# Mutating a minibinder against pyridoxal 5'-phosphate synthase

The target was pyridoxal 5'-phosphate synthase from Ditrysia.

Target sequence, possibly a single domain: MFHLPKAVTYTCTMSIGIGGMRNCDTYKNGAFLEKSMTWKEPFGQFKCWFEEARATKTILEPSAMCLATVSQEGFPSARFVLCKGYGKEGFKFYTNYGSKKAKDIEGNPNVAATFYWDILNRSVRIEGTVEKLSEAENLKYFRTRAVANQIAACTSYQSTPIVSKDILCQRQKVLEQEYLIPGKEVPKPSNWGGYLLVPRSVEFWQGHNERFHDRIKYRRPYKGEVPDQKLLHEGEGGWVIERLSP

Starting binder: VDADIDFNDPYLRRIAAFLALFDPDELDGDDDDSGNPVEGYMRRILSRRGNDDDETTRRLYDLYEEAR

Predicted complex (target, then binder):
Amino acid sequence: MFHLPKAVTYTCTMSIGIGGMRNCDTYKNGAFLEKSMTWKEPFGQFKCWFEEARATKTILEPSAMCLATVSQEGFPSARFVLCKGYGKEGFKFYTNYGSKKAKDIEGNPNVAATFYWDILNRSVRIEGTVEKLSEAENLKYFRTRAVANQIAACTSYQSTPIVSKDILCQRQKVLEQEYLIPGKEVPKPSNWGGYLLVPRSVEFWQGHNERFHDRIKYRRPYKGEVPDQKLLHEGEGGWVIERLSP
Amino acid sequence: VDADIDFNDPYLRRIAAFLALFDPDELDGDDDDSGNPVEGYMRRILSRRGNDDDETTRRLYDLYEEAR
């Protein structure tokens, strides 16, 4: 399902983190407790939940997230995209740089993204800013894709009005004959590449059948803000942690 | 864990409708598959759920093309 390079693949280390998240002292009646969080920064916590979602066969595509962008004029737009990688640097997705979402991002880099894993009664809400990935990283990821995907990107790159998809099929067959030769590389289209969502906040929502739902937010502190050990807890890596009202 | 999933048309239609929300370019195919990359993606996700049947993959692709 994920076709990430090994260098950007986030290995599941759930066996270490799960105990901390679900031990009986921390999880009284399944409660998700901010004081006892094993992960003091959001990426370890996300990895734990994401790997559990990946292990859940009835969740079709755990990497799907609803990405909200805002146009230069201030109008919101949202659509589903696939998260192709994550780590302490942020969350990655790839797209056509001429798309509506990419045009919005160029005029306003502020975005939100939401994961929803209904079977686990979980949601993750991310807010932050988006940066283009370097062309070196774009090419590296492009090369990890199946050759058929690389060719398909070249077929649709033309941006030319097309009278039928038969022409696309013919172009794809020609490109396949040229590039399905050992040692020959498919050229990456210049208008294809990735973005890095650098989060300002990551909020974890855990629903429960018999109790209030848990909402735990990791965020960057506001200017001048000091953790008070009651409502705002100090995390690691410059993160603070707070429980939000359901 | 795991009653076998019934890969009937209603189930396949839900998958097809969901996948139609994404740009086809995001649906990465199999490394060794020279066919249609969306079908390659479908084969992989079906295989992970216990189905290696090419007929099921083709049926899912047909339903996907109807949905988009």

Every structure and every effect on binding described here came from computation, not from experiment.

1. With Phe22Met/Arg44Met, the binder was predicted to rank below the starting design, which remained the running best. The binder's loop residue Phe22 had nestled against target Ala64, Phe80, Val81 and Leu82, while its Arg44, in helix 2, had no steady partner. The variant could not be placed reliably. Flexible methionine may have suited that hydrophobic patch less than a broad ring, though neither mutation was tested alone.

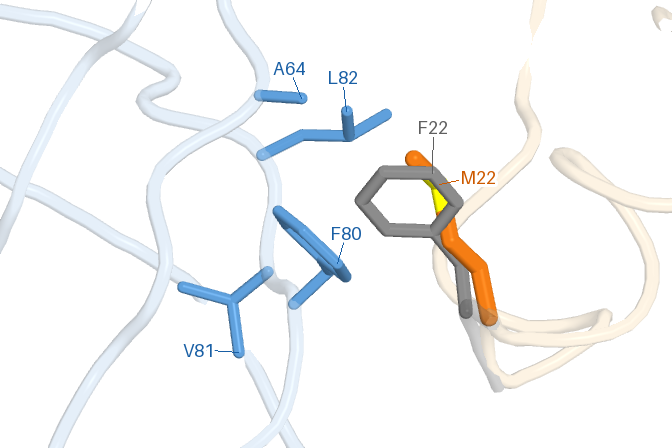
Phe22Met is shown beside target Ala64, Phe80, Val81 and Leu82, with the old side chain gray, the new one orange and target residues blue. Each close-up shows one of several predicted models, with close polar atoms joined by dashes; the text goes by what most predictions agree on, which may be fewer bonds.

2. With Phe22Glu/Pro37Leu installed, the design was expected to prove a far inferior binder. Its position on the target was uncertain. Glutamate brought a charge to the same hydrophobic patch, where burial would probably be costly, and the binder also gave up Pro37, which had rested helix 2 against target Ala148 and Asn149.

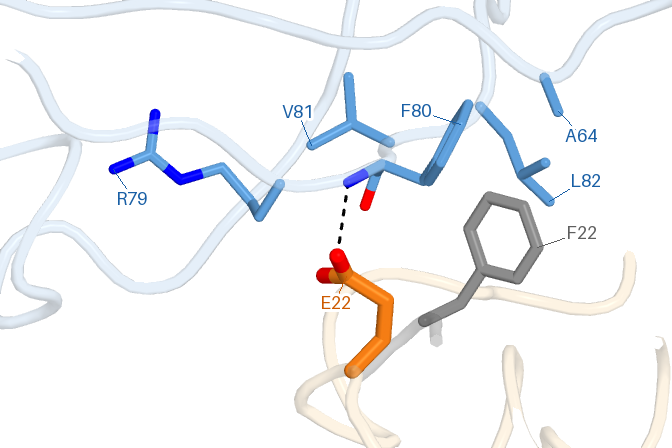
Phe22Glu is shown with target Ala64, Phe80, Val81 and Leu82.

3. The binder with Gly35Thr/Arg49Leu was predicted to bind far more avidly and became the running best. In binder helix 2, Arg49 had touched target Leu60 and hydrogen-bonded to the backbone of Lys57, Ile59 and Leu60. Leucine instead lay against target Thr58 and Leu60, while the binder's new loop threonine only grazed the target. Hydrogen bonds from binder Asp28 and Arg48 also disappeared. A nonpolar neighbour for Leu60 may have outweighed these losses, but the credit belonged to the pair.

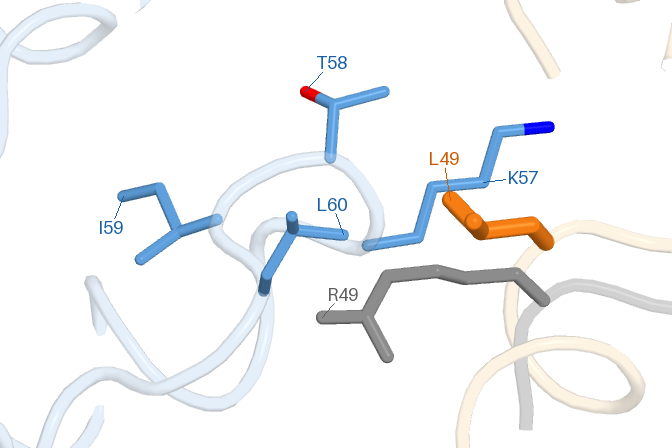
Arg49Leu is shown with target Lys57, Thr58, Ile59 and Leu60.

4. With Ile45Leu/Glu65Asp, the binder ranked below the running best in the predictions. Ile45, in binder helix 2, had leaned on target Leu60, which leucine only brushed. Position 65, in helix 3, had no steady contact before or after. Binder Asp28 regained a hydrogen bond to target Tyr141 and binder Leu49 reached target Lys57, so the contacts did not clearly explain the decline.

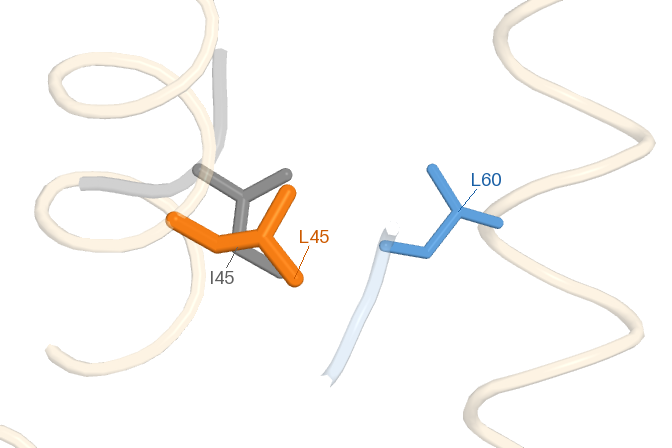
Ile45Leu is shown with target Leu60.

5. Ile15Asp/Asp25Lys/Tyr41Phe was expected to yield a far inferior binder. Ile15, in binder helix 1, had touched target Leu60. The binder's loop residue Asp25 had formed a salt bridge with target Arg145 and a hydrogen bond with Trp192, and its Tyr41, in helix 2, had hydrogen-bonded to target Glu61. No dependable complex emerged. Charge beside a leucine, lysine facing an arginine and a missing hydroxyl were all plausible causes.

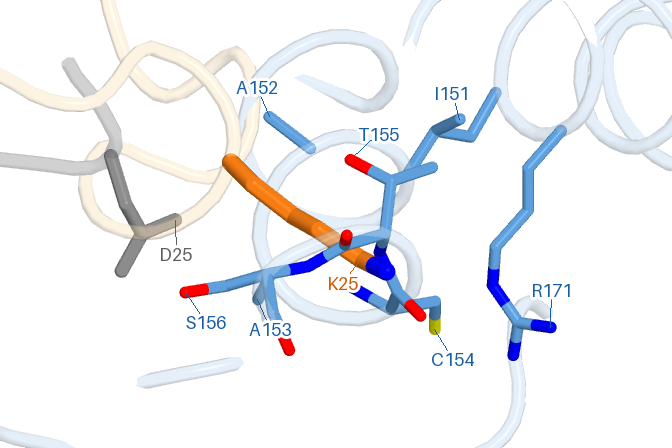
Asp25Lys is shown with the variant laid onto the earlier design's pose, near target Ala152, Ala153, Ser156 and Arg171.

6. The binder with Asp28Glu/Ile45Leu was modelled as binding more avidly and became the running best. In the binder's loop, Glu28 kept the salt bridges to target Lys84 and Arg145, added a hydrogen bond to Tyr141, and settled against Arg145 and Asn149. Binder Leu45 maintained contact with target Leu60. Since Ile45Leu had also appeared in a losing variant, glutamate's longer reach was the likelier explanation, though it was never isolated.

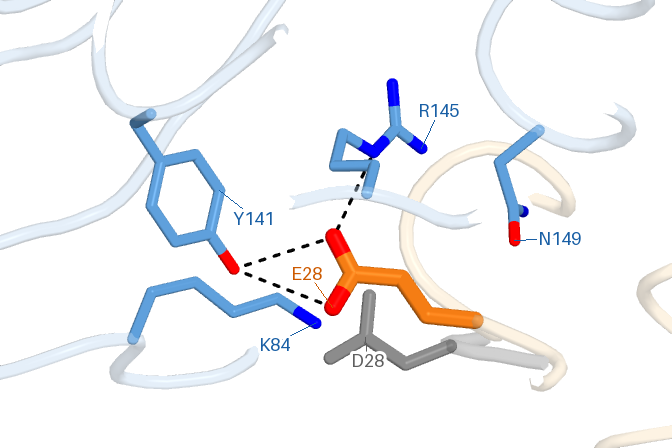
Asp28Glu is shown with target Lys84, Tyr141, Arg145 and Asn149.

7. With Leu21Val/Leu45Lys/Glu65Ser, the binder was predicted to rank far below the running best. Position 21, in binder helix 1, still touched target Phe80, and the new lysine stayed against target Leu60 while gaining a salt bridge to Glu61. However, the binder shifted and lost its Glu65 salt bridge to target Lys165, along with hydrogen bonds to target Trp192 and Lys57. The new charge pair apparently could not compensate.

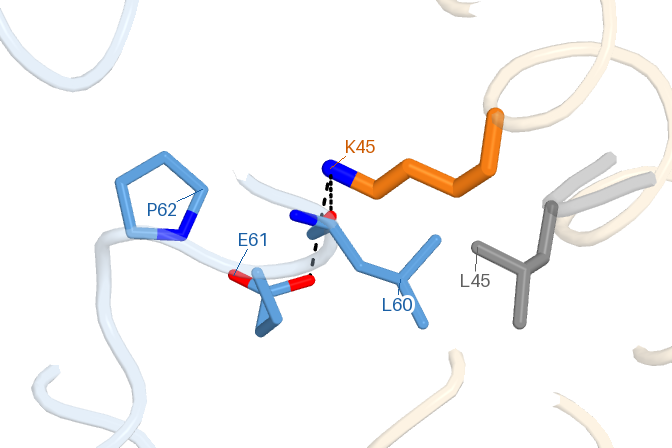
Leu45Lys is shown with target Leu60, Glu61 and Pro62.

8. With Glu26Lys/Leu45Trp/Arg48Leu installed, the design was expected to be a much poorer binder. The binder's loop residue Glu26 had hydrogen-bonded to the backbone of target Leu82, and its Arg48, in helix 2, to that of target Lys57, Ile59 and Leu60. The variant had no trustworthy placement. Neither replacement could be expected to reproduce those bonds, and tryptophan may have crowded Leu60.

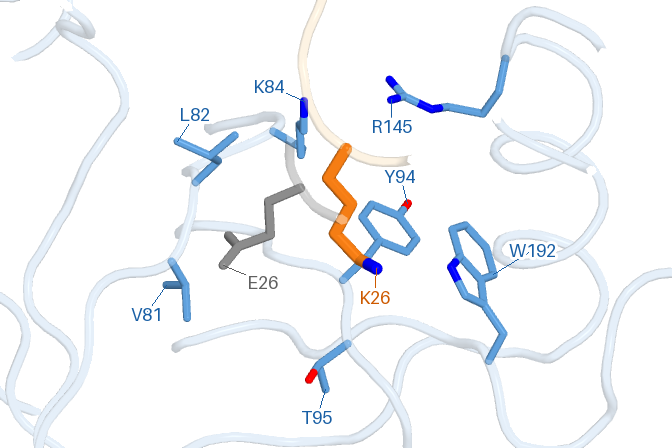
Glu26Lys is shown with target Val81, Leu82, Lys84 and Arg145.

9. The binder with Glu26Tyr/Glu65Gln was predicted to bind far less avidly than the running best. Tyrosine reached target Tyr94, Thr95 and Trp192 but abandoned Val81 and Leu82, while glutamine gave up the salt bridge to target Lys165. The binder moved, and its Asp25 lost the salt bridge to target Arg145. The aromatic contacts seemed a poor exchange for this polar network.

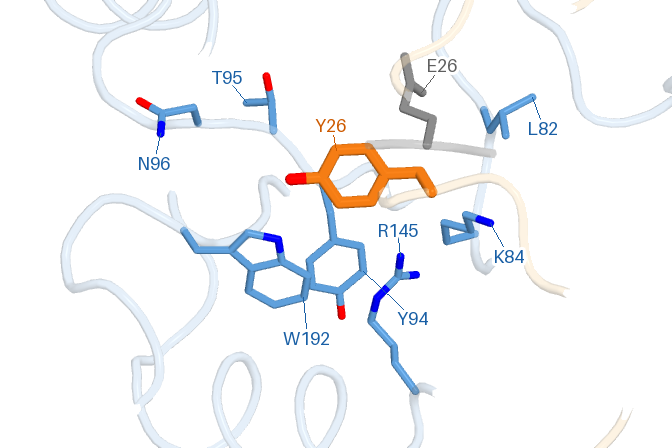
Glu26Tyr is shown with target Leu82, Lys84, Tyr94, Thr95 and Trp192.

10. With Leu21Ala/Leu45Met, the binder's computed rank fell far below the running best. The leucines had sat against target Phe80 and Leu60, respectively, which their replacements only skimmed. The binder shifted, and its Asp25 again lost bonds to target Arg145 and Trp192. These hydrophobic contacts may have helped hold the binder's loop in register.

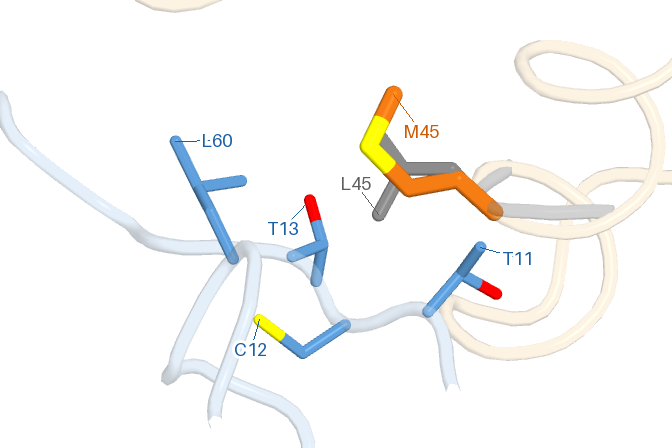
Leu45Met is shown with the old binder laid onto the new pose, near target Thr11, Cys12, Thr13 and Leu60.

11. With Gly29Thr/Asp32Pro/Ser47Ala installed, the design was expected to prove a superior binder and became the running best. Binder loop position 29 kept its backbone hydrogen bond to target Asn149. Position 32 in the loop and position 47 in helix 2 had no steady partners before or after. The contacts did not explain the gain, though threonine and proline may have stiffened the loop.

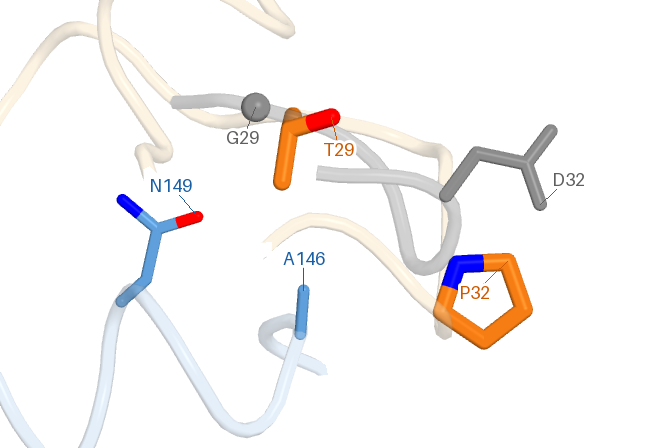
Gly29Thr/Asp32Pro is shown with target Ala146 and Asn149.

12. The binder with Asp2Val/Asp25Trp/Pro37Phe was modelled as binding far less avidly than the running best. Valine, near the binder's N-terminus, lost contact with target Lys57. Tryptophan spread over a target surface including Tyr94, Ala153 and Trp192, and phenylalanine added target Ala152. But the binder shifted, and the bonds from its Asp25 to target Arg145 and Trp192 were gone, suggesting that bulk could not replace well-placed polar groups.

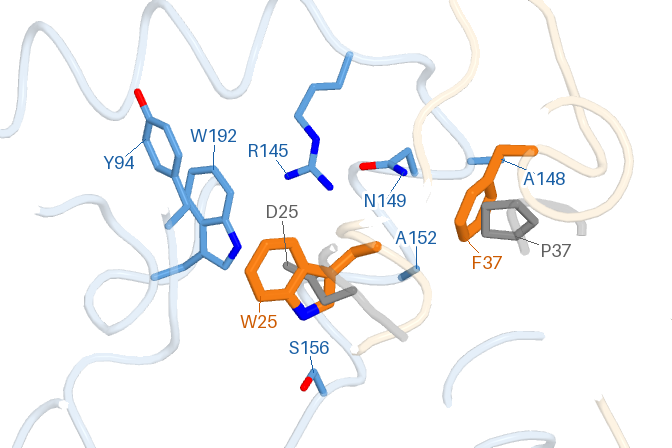
Asp25Trp/Pro37Phe is shown with target Tyr94, Arg145, Ala148, Asn149, Ala152 and Trp192.

13. With Phe22Ala/Glu26Val, the binder was predicted to rank far below the running best. Alanine no longer reached the patch around target Phe80. Valine still touched target Val81 and Leu82 but lacked glutamate's hydrogen bonds. The binder slid, and new contacts, including a salt bridge from its Asp23 to target Lys101, apparently fell short of what was lost.

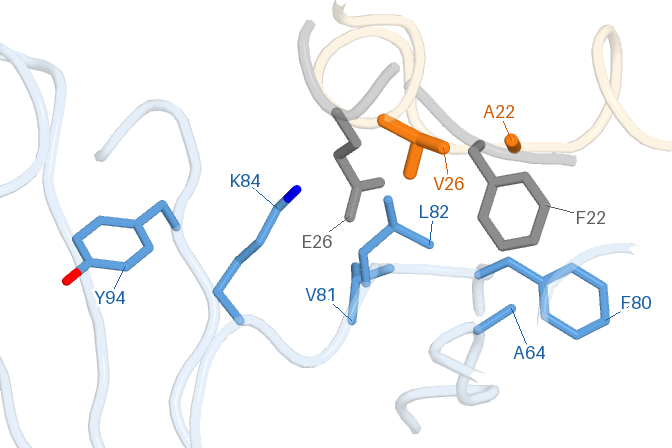
Phe22Ala/Glu26Val is shown with target Ala64, Phe80, Val81, Leu82 and Lys84.

14. Leu27Val/Thr29Arg was expected to give a far inferior binder. Both binder loop positions had hydrogen-bonded to target Asn149 through their backbones, and the variant's placement was unresolved, so the contacts offered no direct explanation. Branched valine may have distorted the loop, or arginine may have been repelled by target Arg145.

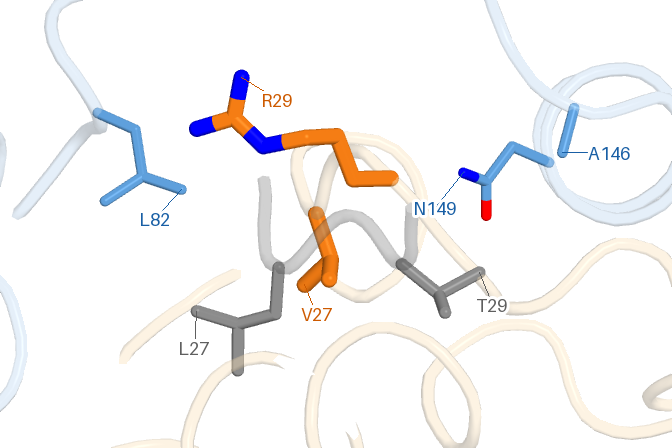
Leu27Val/Thr29Arg is shown with target Leu82, Ala146 and Asn149.

15. The binder with Phe18Ile/Leu21Val/Leu27Ala was predicted to bind far less avidly than the running best. In binder helix 1, Phe18 had covered target Leu60 and Glu61, and Leu21 had met target Phe80. No reliable arrangement was found. Smaller side chains probably loosened that fit, and alanine may have unsettled the loop beside target Asn149.

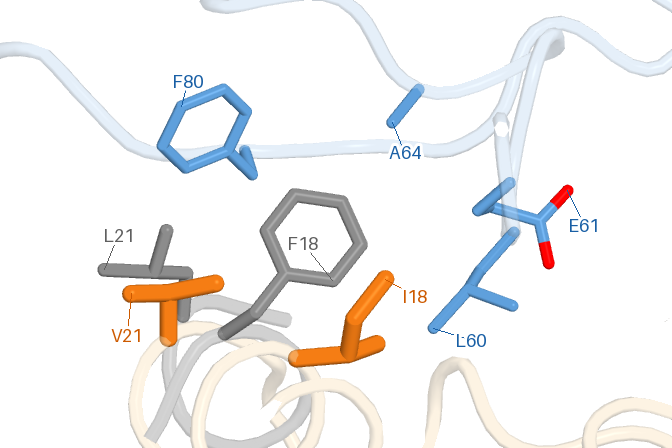
Phe18Ile/Leu21Val is shown with target Leu60, Glu61, Ala64 and Phe80.

The overall best was variant 11, predicted to bind far better than the start. It carried Asp28Glu/Gly29Thr/Asp32Pro/Gly35Thr/Ile45Leu/Ser47Ala/Arg49Leu.

Final binder: VDADIDFNDPYLRRIAAFLALFDPDELETDDPDSTNPVEGYMRRLLARLGNDDDETTRRLYDLYEEAR

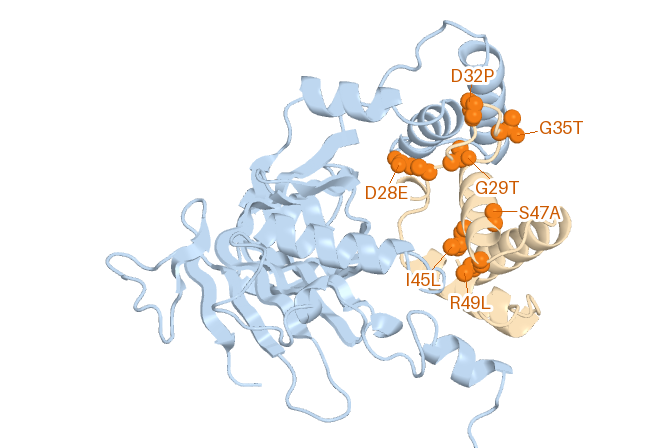
The final complex is shown with the target pale blue, the binder pale orange and side chains that differ from the start as orange spheres.

The predictions favored hydrophobic cover for two target patches: binder Leu21 and Phe22 around target Phe80, and binder Ile15, Phe18, Leu45 and Leu49 around target Leu60. Beside the latter, the best design kept hydrogen-bond donors, Tyr41 for target Glu61 and Arg48 for the target backbone. They also favored an acidic binder loop, with Asp25 and Glu28 facing target Arg145, Glu28 reaching target Lys84, Glu26 bonding to the backbone of target Leu82, and the backbone at positions 27 and 29 meeting target Asn149.

Because mutations always came in groups, lessons about single positions remained inferences. Within that limit, the predictions argued against shrinking binder residues 18, 21 or 22, putting positive charge into the acidic loop, or trading its Asp25 or Glu26 for a large aromatic side chain.